A minibinder against pyridoxal kinase

The surface covered by this binder was a patchwork of loops, with short stretches of helix and strand, on a pyridoxal kinase from Alphaproteobacteria. The binder had 93 residues and faced that surface with three strands, a helix and some loops. The structures and binding effects described here, however plausible, were all computed and never measured.

Target sequence: MTRVLILSSHVAASRVGGRVAVSAMEARGIDTVFCPTVLLGRHPGHGAPGGGAVPPEQFGSMLEGVAAQGLFAQFDAVLTGYFASAEQVEIAAAAIGEIRKASPHPLIVVDPIIGDHGALYVAEDVAIAIRDQLLPLANIITPNAFELGWLSGREITSPDDFIAAAGAVSPVTFMTSARFGDRFGTAYHSGGHAVLAAHAELDGLPNGTGDFLTAEWLAELLTGAEPGTAFETAARNTLDVALKAREGQMSDLPDIHARQLPLHPDAGIDLQPLND

Starting binder: RMPGLIHLKKLEDDDDDDGGERYRLDVILNILEDEDAEEVVEETKEDIRAVLEHKGFSEEEIEEAVEEFEEAAEEELEKGKRLIDITLRLKKR

In silico complex, binder last:
């Protein structure tokens, strides 16, 4: 049985963060173990969220309970997303270390949720902890363009900048909201190979689109796709569900069955090489 | 720092002519300029052994895969490449 540990946000009223990851993976028959980092009533984009951060001691105790169930020997992947404190990041990194001791080479997917639009929106100590303690453990990272720039210490304005930054940080990188001149989309780098899934920049996208892309890519990989094929499929599926949500004027992603939606080969994605 | 990704996938084989199980092993390496490439390759060989042992490959099958990986990796390093993507096709009896 394919099994994934998810360390991310829980938002009761919205399919975002860890809830999207659970939904996307379980729709594929992937078993999920979800340890929330926050428990919110609604997404902050709708106003005051309610709820709050999971205290670090409780977060650690929850992971100890998962370990006591013998599950640290059974994870095929760990997916991290939003963290509320540097201490949660330290606890997550330690747990990943224990998982690697108990199981050979689970995939470590880090969505480094630290900022956008030129600024951090987490405390700086959280961003530093992600960069220094969590990111070195990652096989795959899924930053936006601001986040990759911050994490790599490189300004990213060209495909060559992206390739250099990605190659320095992780074996596999997705960079969302990539912009190279007139082109916009999600950039992918693996082993020196780089591709842009180019599409029109869409307004009014629902919350959680980035979370869905990350979860969908991981689910594709875990169910048999090669890394590049998994990227292509995840990008197309994400655009399909985003367009459907936009057509319905929905603020949240569609139901758990999103992957059962028709794939649209003409969904407006143009796969463009970024290097040879 | 994690220099690589190792992913083993059992293939669904439409031509199951000898009862063996077929696998794809993806190995992706990012070897930084200040890292010792031979050390990274040796560490990756040990990681591949651990992955294949966990999936029940025999010692002979494991060493064949490790040798194939090493040859492919050394060939890429001789070309001056330090961002490496190797795919192997493996069979488990």
């Amino acid at each position: 049985m394919t099994r994934v540990l998810i360390l991310s946000s829980h938002v009761a009223a919205s399919r975002v963060g860890g809830r999207v990851a659970v939904s996307a993976m379980e729709a594929r028959g992937i078993d999920t173990v979800f340890c929330p980092t926050v428990l919110l009533g609604r997404h902050p984009g709708h106003g005051a969220p309610g709820g709050g951060a999971v205290p670090p001691e409780q977060f650690g105790s929850m992971l100890e309970g998962v370990a006591a169930q013998g599950l640290f020997a059974q994870f095929d992947a760990v997916l991290t997303g939003y963290f509320a404190s540097a201490e949660q990041v330290e606890i997550a990194a330690a747990a990943i270390g224990e998982i690697r001791k108990a199981s050979p080479h689970p995939l470590i997917v880090v969505d480094p949720i630290i900022g956008d639009h030129g600024a951090l929106y987490v405390a700086e100590d959280v961003a530093i902890a992600i960069r220094d303690q969590l990111l070195p453990l990652a096989n795959i990272i899924t930053p936006n363009a601001f986040e990759l720039g911050w994490l790599s210490g490189r300004e990213i304005t060209s495909p060559d900048d992206f390739i250099a930054a990605a190659g320095a940080v992780s074996p596999v990188t997705f960079m969302t909201s990539a912009r190279f001149g007139d082109r916009f989309g999600t950039a992918y780098h693996s082993g020196g190979h780089a591709v842009l899934a180019a599409h029109a920049e869409l307004d009014g996208l629902p919350n959680g689109t980035g979370d869905f892309l990350t979860a969908e890519w991981l689910a594709e990989l875990l169910t048999g796709a090669e890394p590049g094929t998994a990227f292509e499929t995840a990008a197309r599926n994400t655009l399909d569900v985003a367009l459907k949500a936009r057509e319905g004027q929905m603020s949240d992603l569609p139901d758990i069955h999103a992957r059962q939606l028709p794939l649209h080969p003409d969904a407006g994605i143009d796969l463009q090489p970024l290097n040879d | 720092r994690m220099p690589g990704l190792i992913h083993l996938k059992k293939l669904e084989d439409d031509d199951d002519d000898d009862g063996g199980e077929r696998y794809r092993l993806d190995v992706i390496l990012n070897i930084l300029e200040d890292e010792d490439a031979e050390e990274v390759v040796e560490e990756t060989k040990e990681d591949i052994r651990a992955v294949l042992e966990h999936k029940g490959f025999s010692e002979e099958e494991i060493e064949e895969a490790v040798e194939e990986f090493e040859e492919a990796a050394e060939e890429e390093l001789e070309k001056g490449k330090r961002l490496i993507d190797i795919t192997l096709r493996l069979k488990k009896r």

Each variant was made from the working design, meaning the best one up to that point, and compared with it. At first, that was the starting binder.

1. With aspartate 26 changed to glutamate, the predicted association with the target seemed to hold. On the binder's second strand, Asp26 had only grazed the target's Pro227, whereas the longer glutamate rested against it. Nearby, however, the binder's Arg24 lost its hydrogen bonds to the target backbone, so gains and losses may have cancelled. The change was not kept.

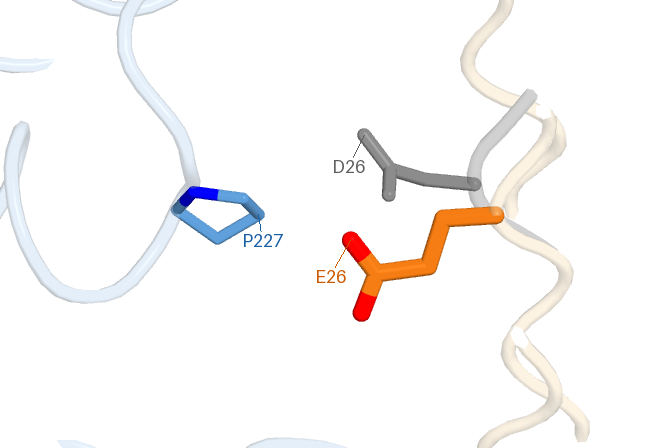
Aspartate 26 to glutamate beside the target's Pro227, with the old side chain in gray, the new one in orange and the target in blue. Throughout, dashed lines are the polar contacts of just the one model drawn; some don't hold up in repeat predictions, and the text doesn't count them.

2. Changing asparagine 30 to aspartate sharply lowered the predicted affinity. Asn30, also on the second strand, had formed hydrogen bonds with the backbone of the target's Gly167 and Ser170. The variant could not be placed reliably on the target and was dropped. Aspartate has nearly the same shape but is charged and lacks the amide's hydrogen bond donor, which probably suited this stretch of backbone poorly.

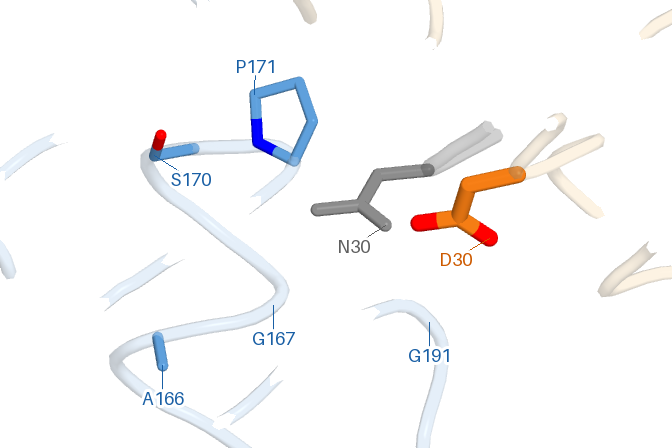
Asparagine 30 to aspartate, near the target's Gly167, Ser170 and Pro171.

3. Aspartate 47 to serine seemed to diminish the computed affinity. From the binder's first helix, Asp47 had leaned on the target's His105 and made a hydrogen bond to it. Serine hardly reached that ring, presumably because it was too short, and the binder's His7 also lost touch with the target's Leu107. Aspartate stayed.

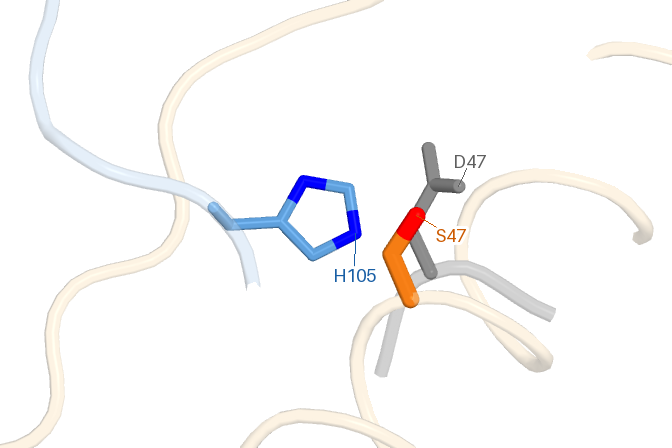
Aspartate 47 to serine, opposite the target's His105.

4. With leucine 5 changed to isoleucine, isoleucine 6 to leucine and arginine 24 to asparagine, the modelled association deteriorated greatly. On the first strand, Leu5 had nestled against the target's Leu107, Asn139 and Ile140, while Ile6 made little contact. Arg24, on the second, had bonded to the backbone of the target's Gly224 and Ala225. No dependable arrangement of the complex emerged, and the loss could not be assigned to any one change. All three were discarded.

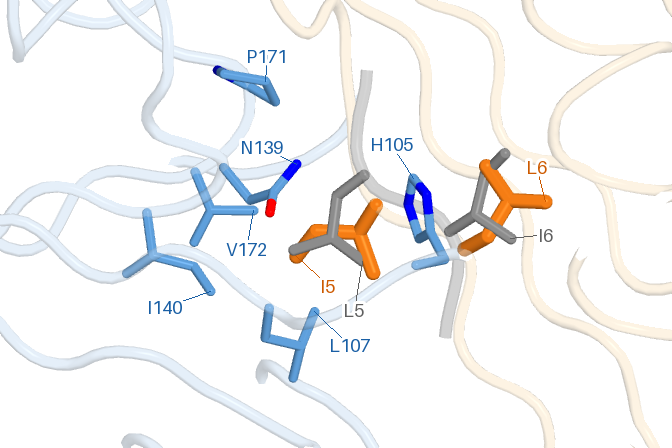
Leucine 5 to isoleucine and isoleucine 6 to leucine, with the target's Leu107, Asn139 and Ile140.

5. Introducing glutamate in place of alanine 50 kept the predicted affinity about where it was. The alanine, on the first helix, had just brushed the target's Pro104, and glutamate merely brushed both Pro104 and His105. The added charge apparently found no real partner, and the working design stood.

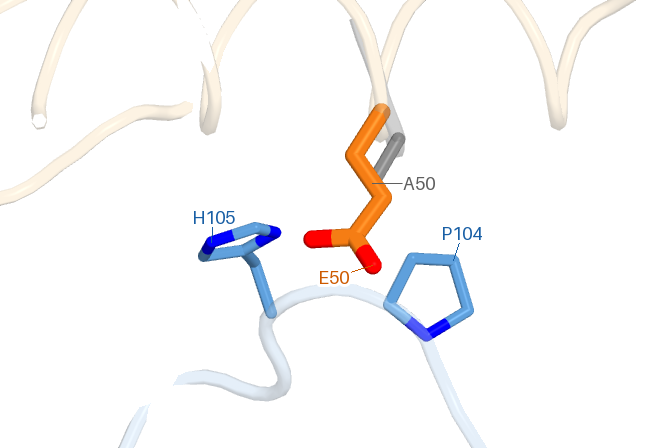
Alanine 50 to glutamate, next to the target's Pro104 and His105.

6. Leucine 83 to tyrosine seemed to enhance the predicted affinity. On the third strand, leucine had lain against the target's Gly191 and Gly192. Tyrosine kept those contacts and extended to Gly167 and His189. Glycines leave the backbone exposed, and a longer side chain may have settled over that surface more comfortably than leucine did. Tyr83 entered the working design.

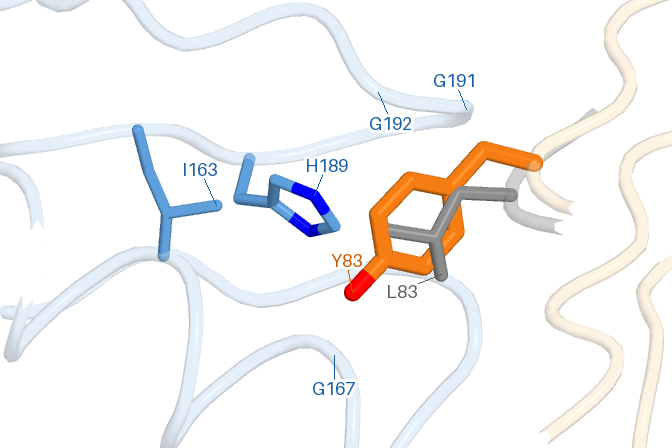
Leucine 83 to tyrosine, with the target's Gly167, His189, Gly191 and Gly192.

7. With lysine 9 changed to isoleucine, the computed association seemed to improve. This first-strand lysine had touched the target's Thr223 and Gly224 and made a hydrogen bond to the backbone of Leu222. Isoleucine touched only Gly224, so the contacts did not explain the gain. One possibility was that a beta-branched residue, well suited to strands, steadied the binder itself. Ile9 was carried forward.

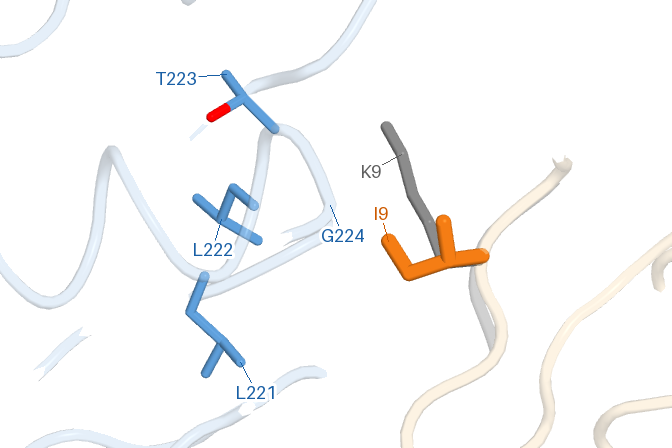
Lysine 9 to isoleucine, alongside the target's Leu222, Thr223 and Gly224.

8. Changing arginine 24 to isoleucine greatly lowered the expected affinity. Arginine had stretched along the target's Glu226 and bonded to the backbone of Gly224, whereas the variant had no trustworthy position on the target. A long, positive hydrogen bond donor probably suited this acidic loop in a way that a short hydrocarbon could not. Arg24 remained.

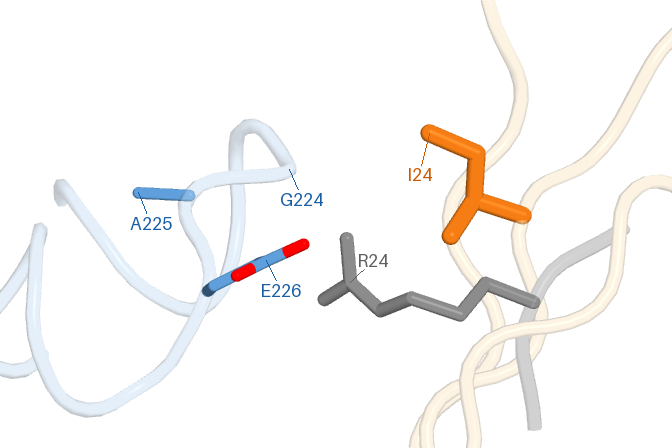
Arginine 24 to isoleucine, facing the target's Gly224, Ala225 and Glu226.

9. Histidine 54 to phenylalanine seemed to enhance the modelled affinity. From the first helix, histidine had rested on the target's Pro104 alone, while phenylalanine spread across Ser103, Pro104 and His105. The larger, less polar ring plausibly covered this loop better. The binder's Lys55 also took over from Asp47 in lying against the target's His105, and its Ile28 met the target's Pro171. Phe54 joined the working design.

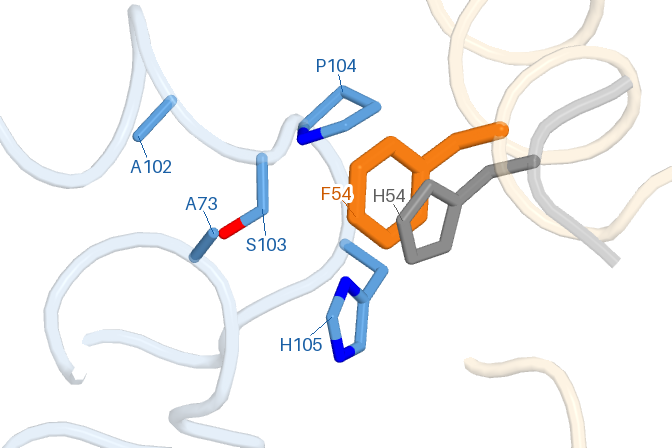
Histidine 54 to phenylalanine, with the target's Ser103, Pro104 and His105.

10. With isoleucine 28 changed to phenylalanine, asparagine 30 to tyrosine and phenylalanine 54 to threonine, the predicted association deteriorated severely. Ile28 and Asn30 had both sat against the target's Pro171, and Phe54 had covered its Pro104 loop. The new complex was too uncertain for its contacts to be read. Crowding by two new rings, loss of the asparagine's hydrogen bonds and loss of the ring on the helix could each have contributed. None of the changes was retained.

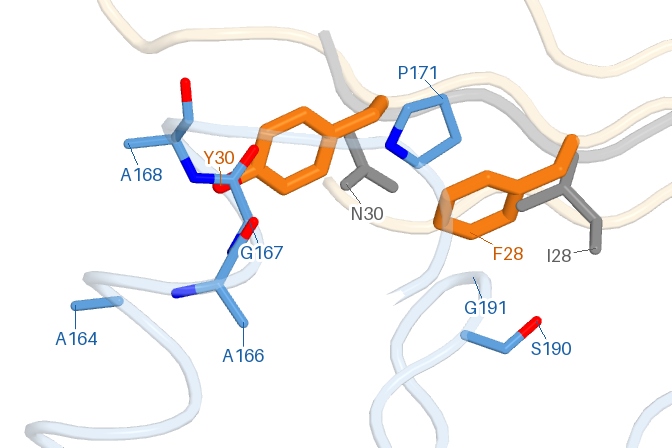
Asparagine 30 to tyrosine and isoleucine 28 to phenylalanine, overlaid on the working design's position near the target's Gly167, Pro171 and Ser190.

11. Changing phenylalanine 54 to tyrosine kept the computed affinity roughly level. The ring still covered the target's Ser103, Pro104 and His105, and its hydroxyl added a hydrogen bond to the backbone of Ala73. Such a bond has to repay the cost of displacing water, and this one perhaps only broke even. Phenylalanine stayed.

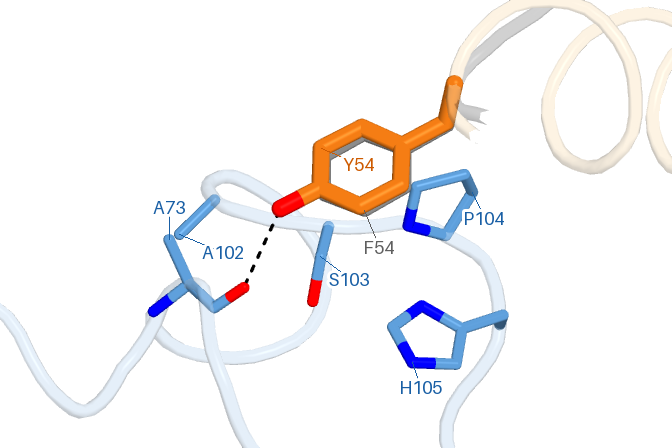
Phenylalanine 54 to tyrosine, with the target's Ala73, Ser103, Pro104 and His105.

12. Tyrosine 83 to methionine seemed to leave the predicted affinity intact. Methionine stayed on the target's Gly191 and Gly192 but gave up Gly167 and His189, while the binder's Arg89 gained a salt bridge to the target's Glu226. Either that bridge compensated, or tyrosine's extra contacts mattered less than they appeared to. The working design kept Tyr83.

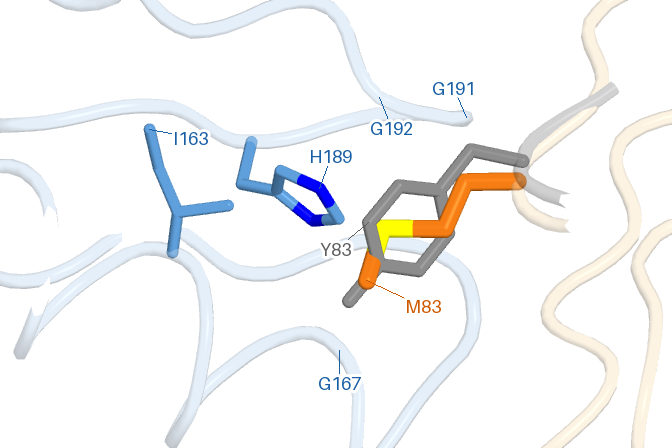
Tyrosine 83 to methionine, near the target's Gly167, His189, Gly191 and Gly192.

13. With leucine 5 changed to phenylalanine, asparagine 30 to alanine and alanine 50 to glycine, the modelled association became far weaker. Phe5 lost the target's Asn139 but reached Pro171 and Pro227, and the binder's Met2 shifted from around the target's Pro136 toward Val169. Ala30 still touched the target's Pro171 but lacked the hydrogen bonds to Gly167 and Ser170, and Gly50 scarcely met its Pro104. Given the earlier aspartate result, the missing bonds were a reasonable suspect, although glycine could also have loosened the helix. The variant was set aside.

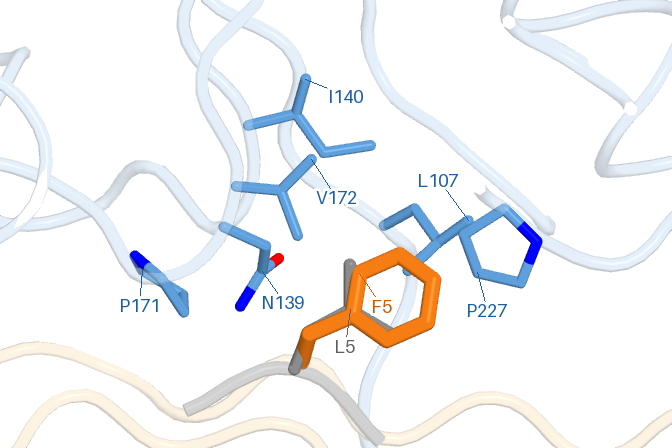
Leucine 5 to phenylalanine, among the target's Leu107, Ile140, Pro171, Val172 and Pro227.

14. Changing glycine 4 to proline, leucine 5 to phenylalanine and aspartate 85 to asparagine raised the predicted affinity. Pro4 preserved the backbone hydrogen bond to the target's Asn139 and may have stiffened the binder's opening loop. Phe5 left Asn139 but kept the target's Leu107, Ile140 and Val172 and added Pro171, Leu221 and Pro227, a hydrophobic setting suited to a ring. Asn85, on the third strand, remained at the fringe, and Met2 shifted much as before. Since Phe5 had also appeared in the previous, much poorer variant, its companions evidently mattered, and no single change could take the credit. All three were carried forward.

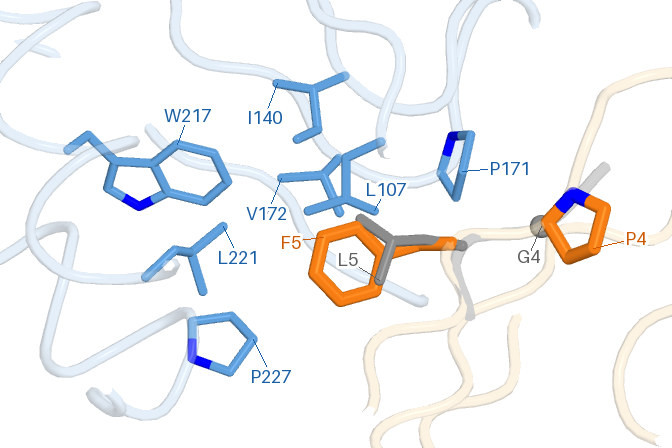
Leucine 5 to phenylalanine and glycine 4 to proline, with the target's Leu107, Ile140, Val172, Leu221 and Pro227.

15. Isoleucine 28 to serine, valine 51 to threonine and phenylalanine 54 to asparagine together seemed to diminish the computed affinity. Ser28 traded contact with the target's Pro171 and Val172 for a hydrogen bond to Ser190. On the helix, Val51 had pressed on the target's Pro104 and His105, but threonine only skimmed His105, and Asn54 retained just Pro104. New hydrogen bonds, including ones from the binder's Asp47 and Asn85, apparently could not replace the lost nonpolar contact. The changes were dropped.

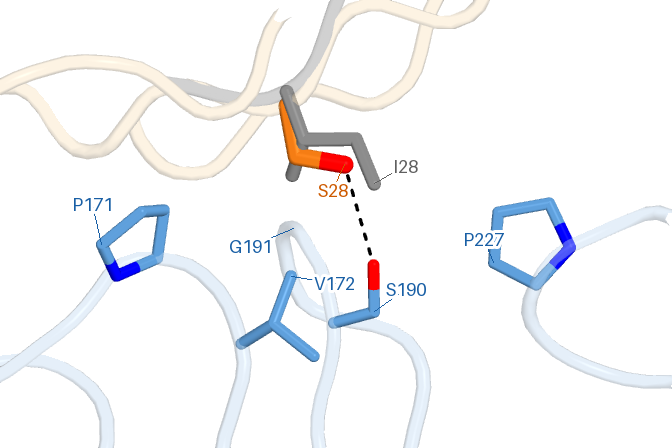
Isoleucine 28 to serine, beside the target's Pro171, Val172 and Ser190.

16. With tyrosine 83 changed to methionine in the newer working design, the predicted association again seemed to hold. Methionine once more kept only the target's Gly191 and Gly192, this time with no new salt bridge elsewhere. Leucine had touched those same glycines, so contacts alone did not explain why methionine matched tyrosine when leucine had not. Tyr83 stayed.

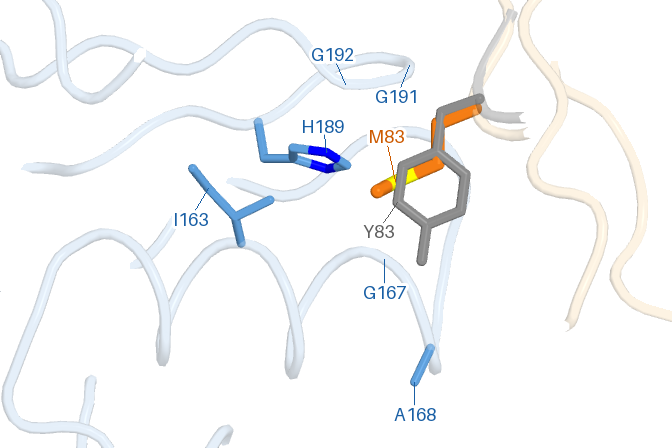
Tyrosine 83 to methionine, with the target's Gly167, Ala168, His189, Gly191 and Gly192.

The best design overall was variant 14, which carried Pro4, Phe5, Ile9, Phe54, Tyr83 and Asn85. It was predicted to bind far better than the starting binder, and its interface was modelled with confidence.

Final binder: RMPPFIHLIKLEDDDDDDGGERYRLDVILNILEDEDAEEVVEETKEDIRAVLEFKGFSEEEIEEAVEEFEEAAEEELEKGKRYINITLRLKKR

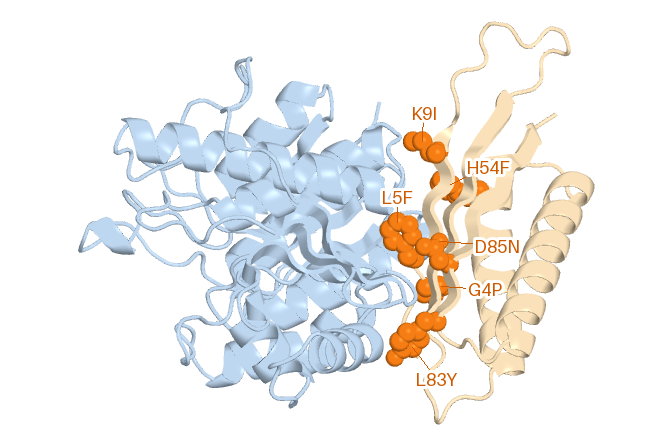
The whole final complex, with the target in pale blue, the binder in pale orange and the side chains that differ from the start as orange spheres.

So what did this target want from a binder? Where it offered exposed backbone, the predictions favored particular hydrogen bond donors: the binder's Asn30 for the target's Gly167 and Ser170, and its Arg24 for the loop from Gly224 to Glu226. Every variant that replaced either one fared far worse.

Around those anchors, the predictions favored largely nonpolar side chains: an aromatic phenylalanine or tyrosine at binder position 54 over the target's Pro104 loop, tyrosine or methionine at 83 over its paired glycines, and isoleucine at 9. Support for Phe5 in the hydrophobic patch around the target's Ile140, and for the binder's Pro4, Ile28 and Val51, came only from combined changes. The predictions argued against removing the two donors, shortening Asp47 to serine, or trading broad nonpolar contact for small polar side chains, even when new hydrogen bonds came with the trade.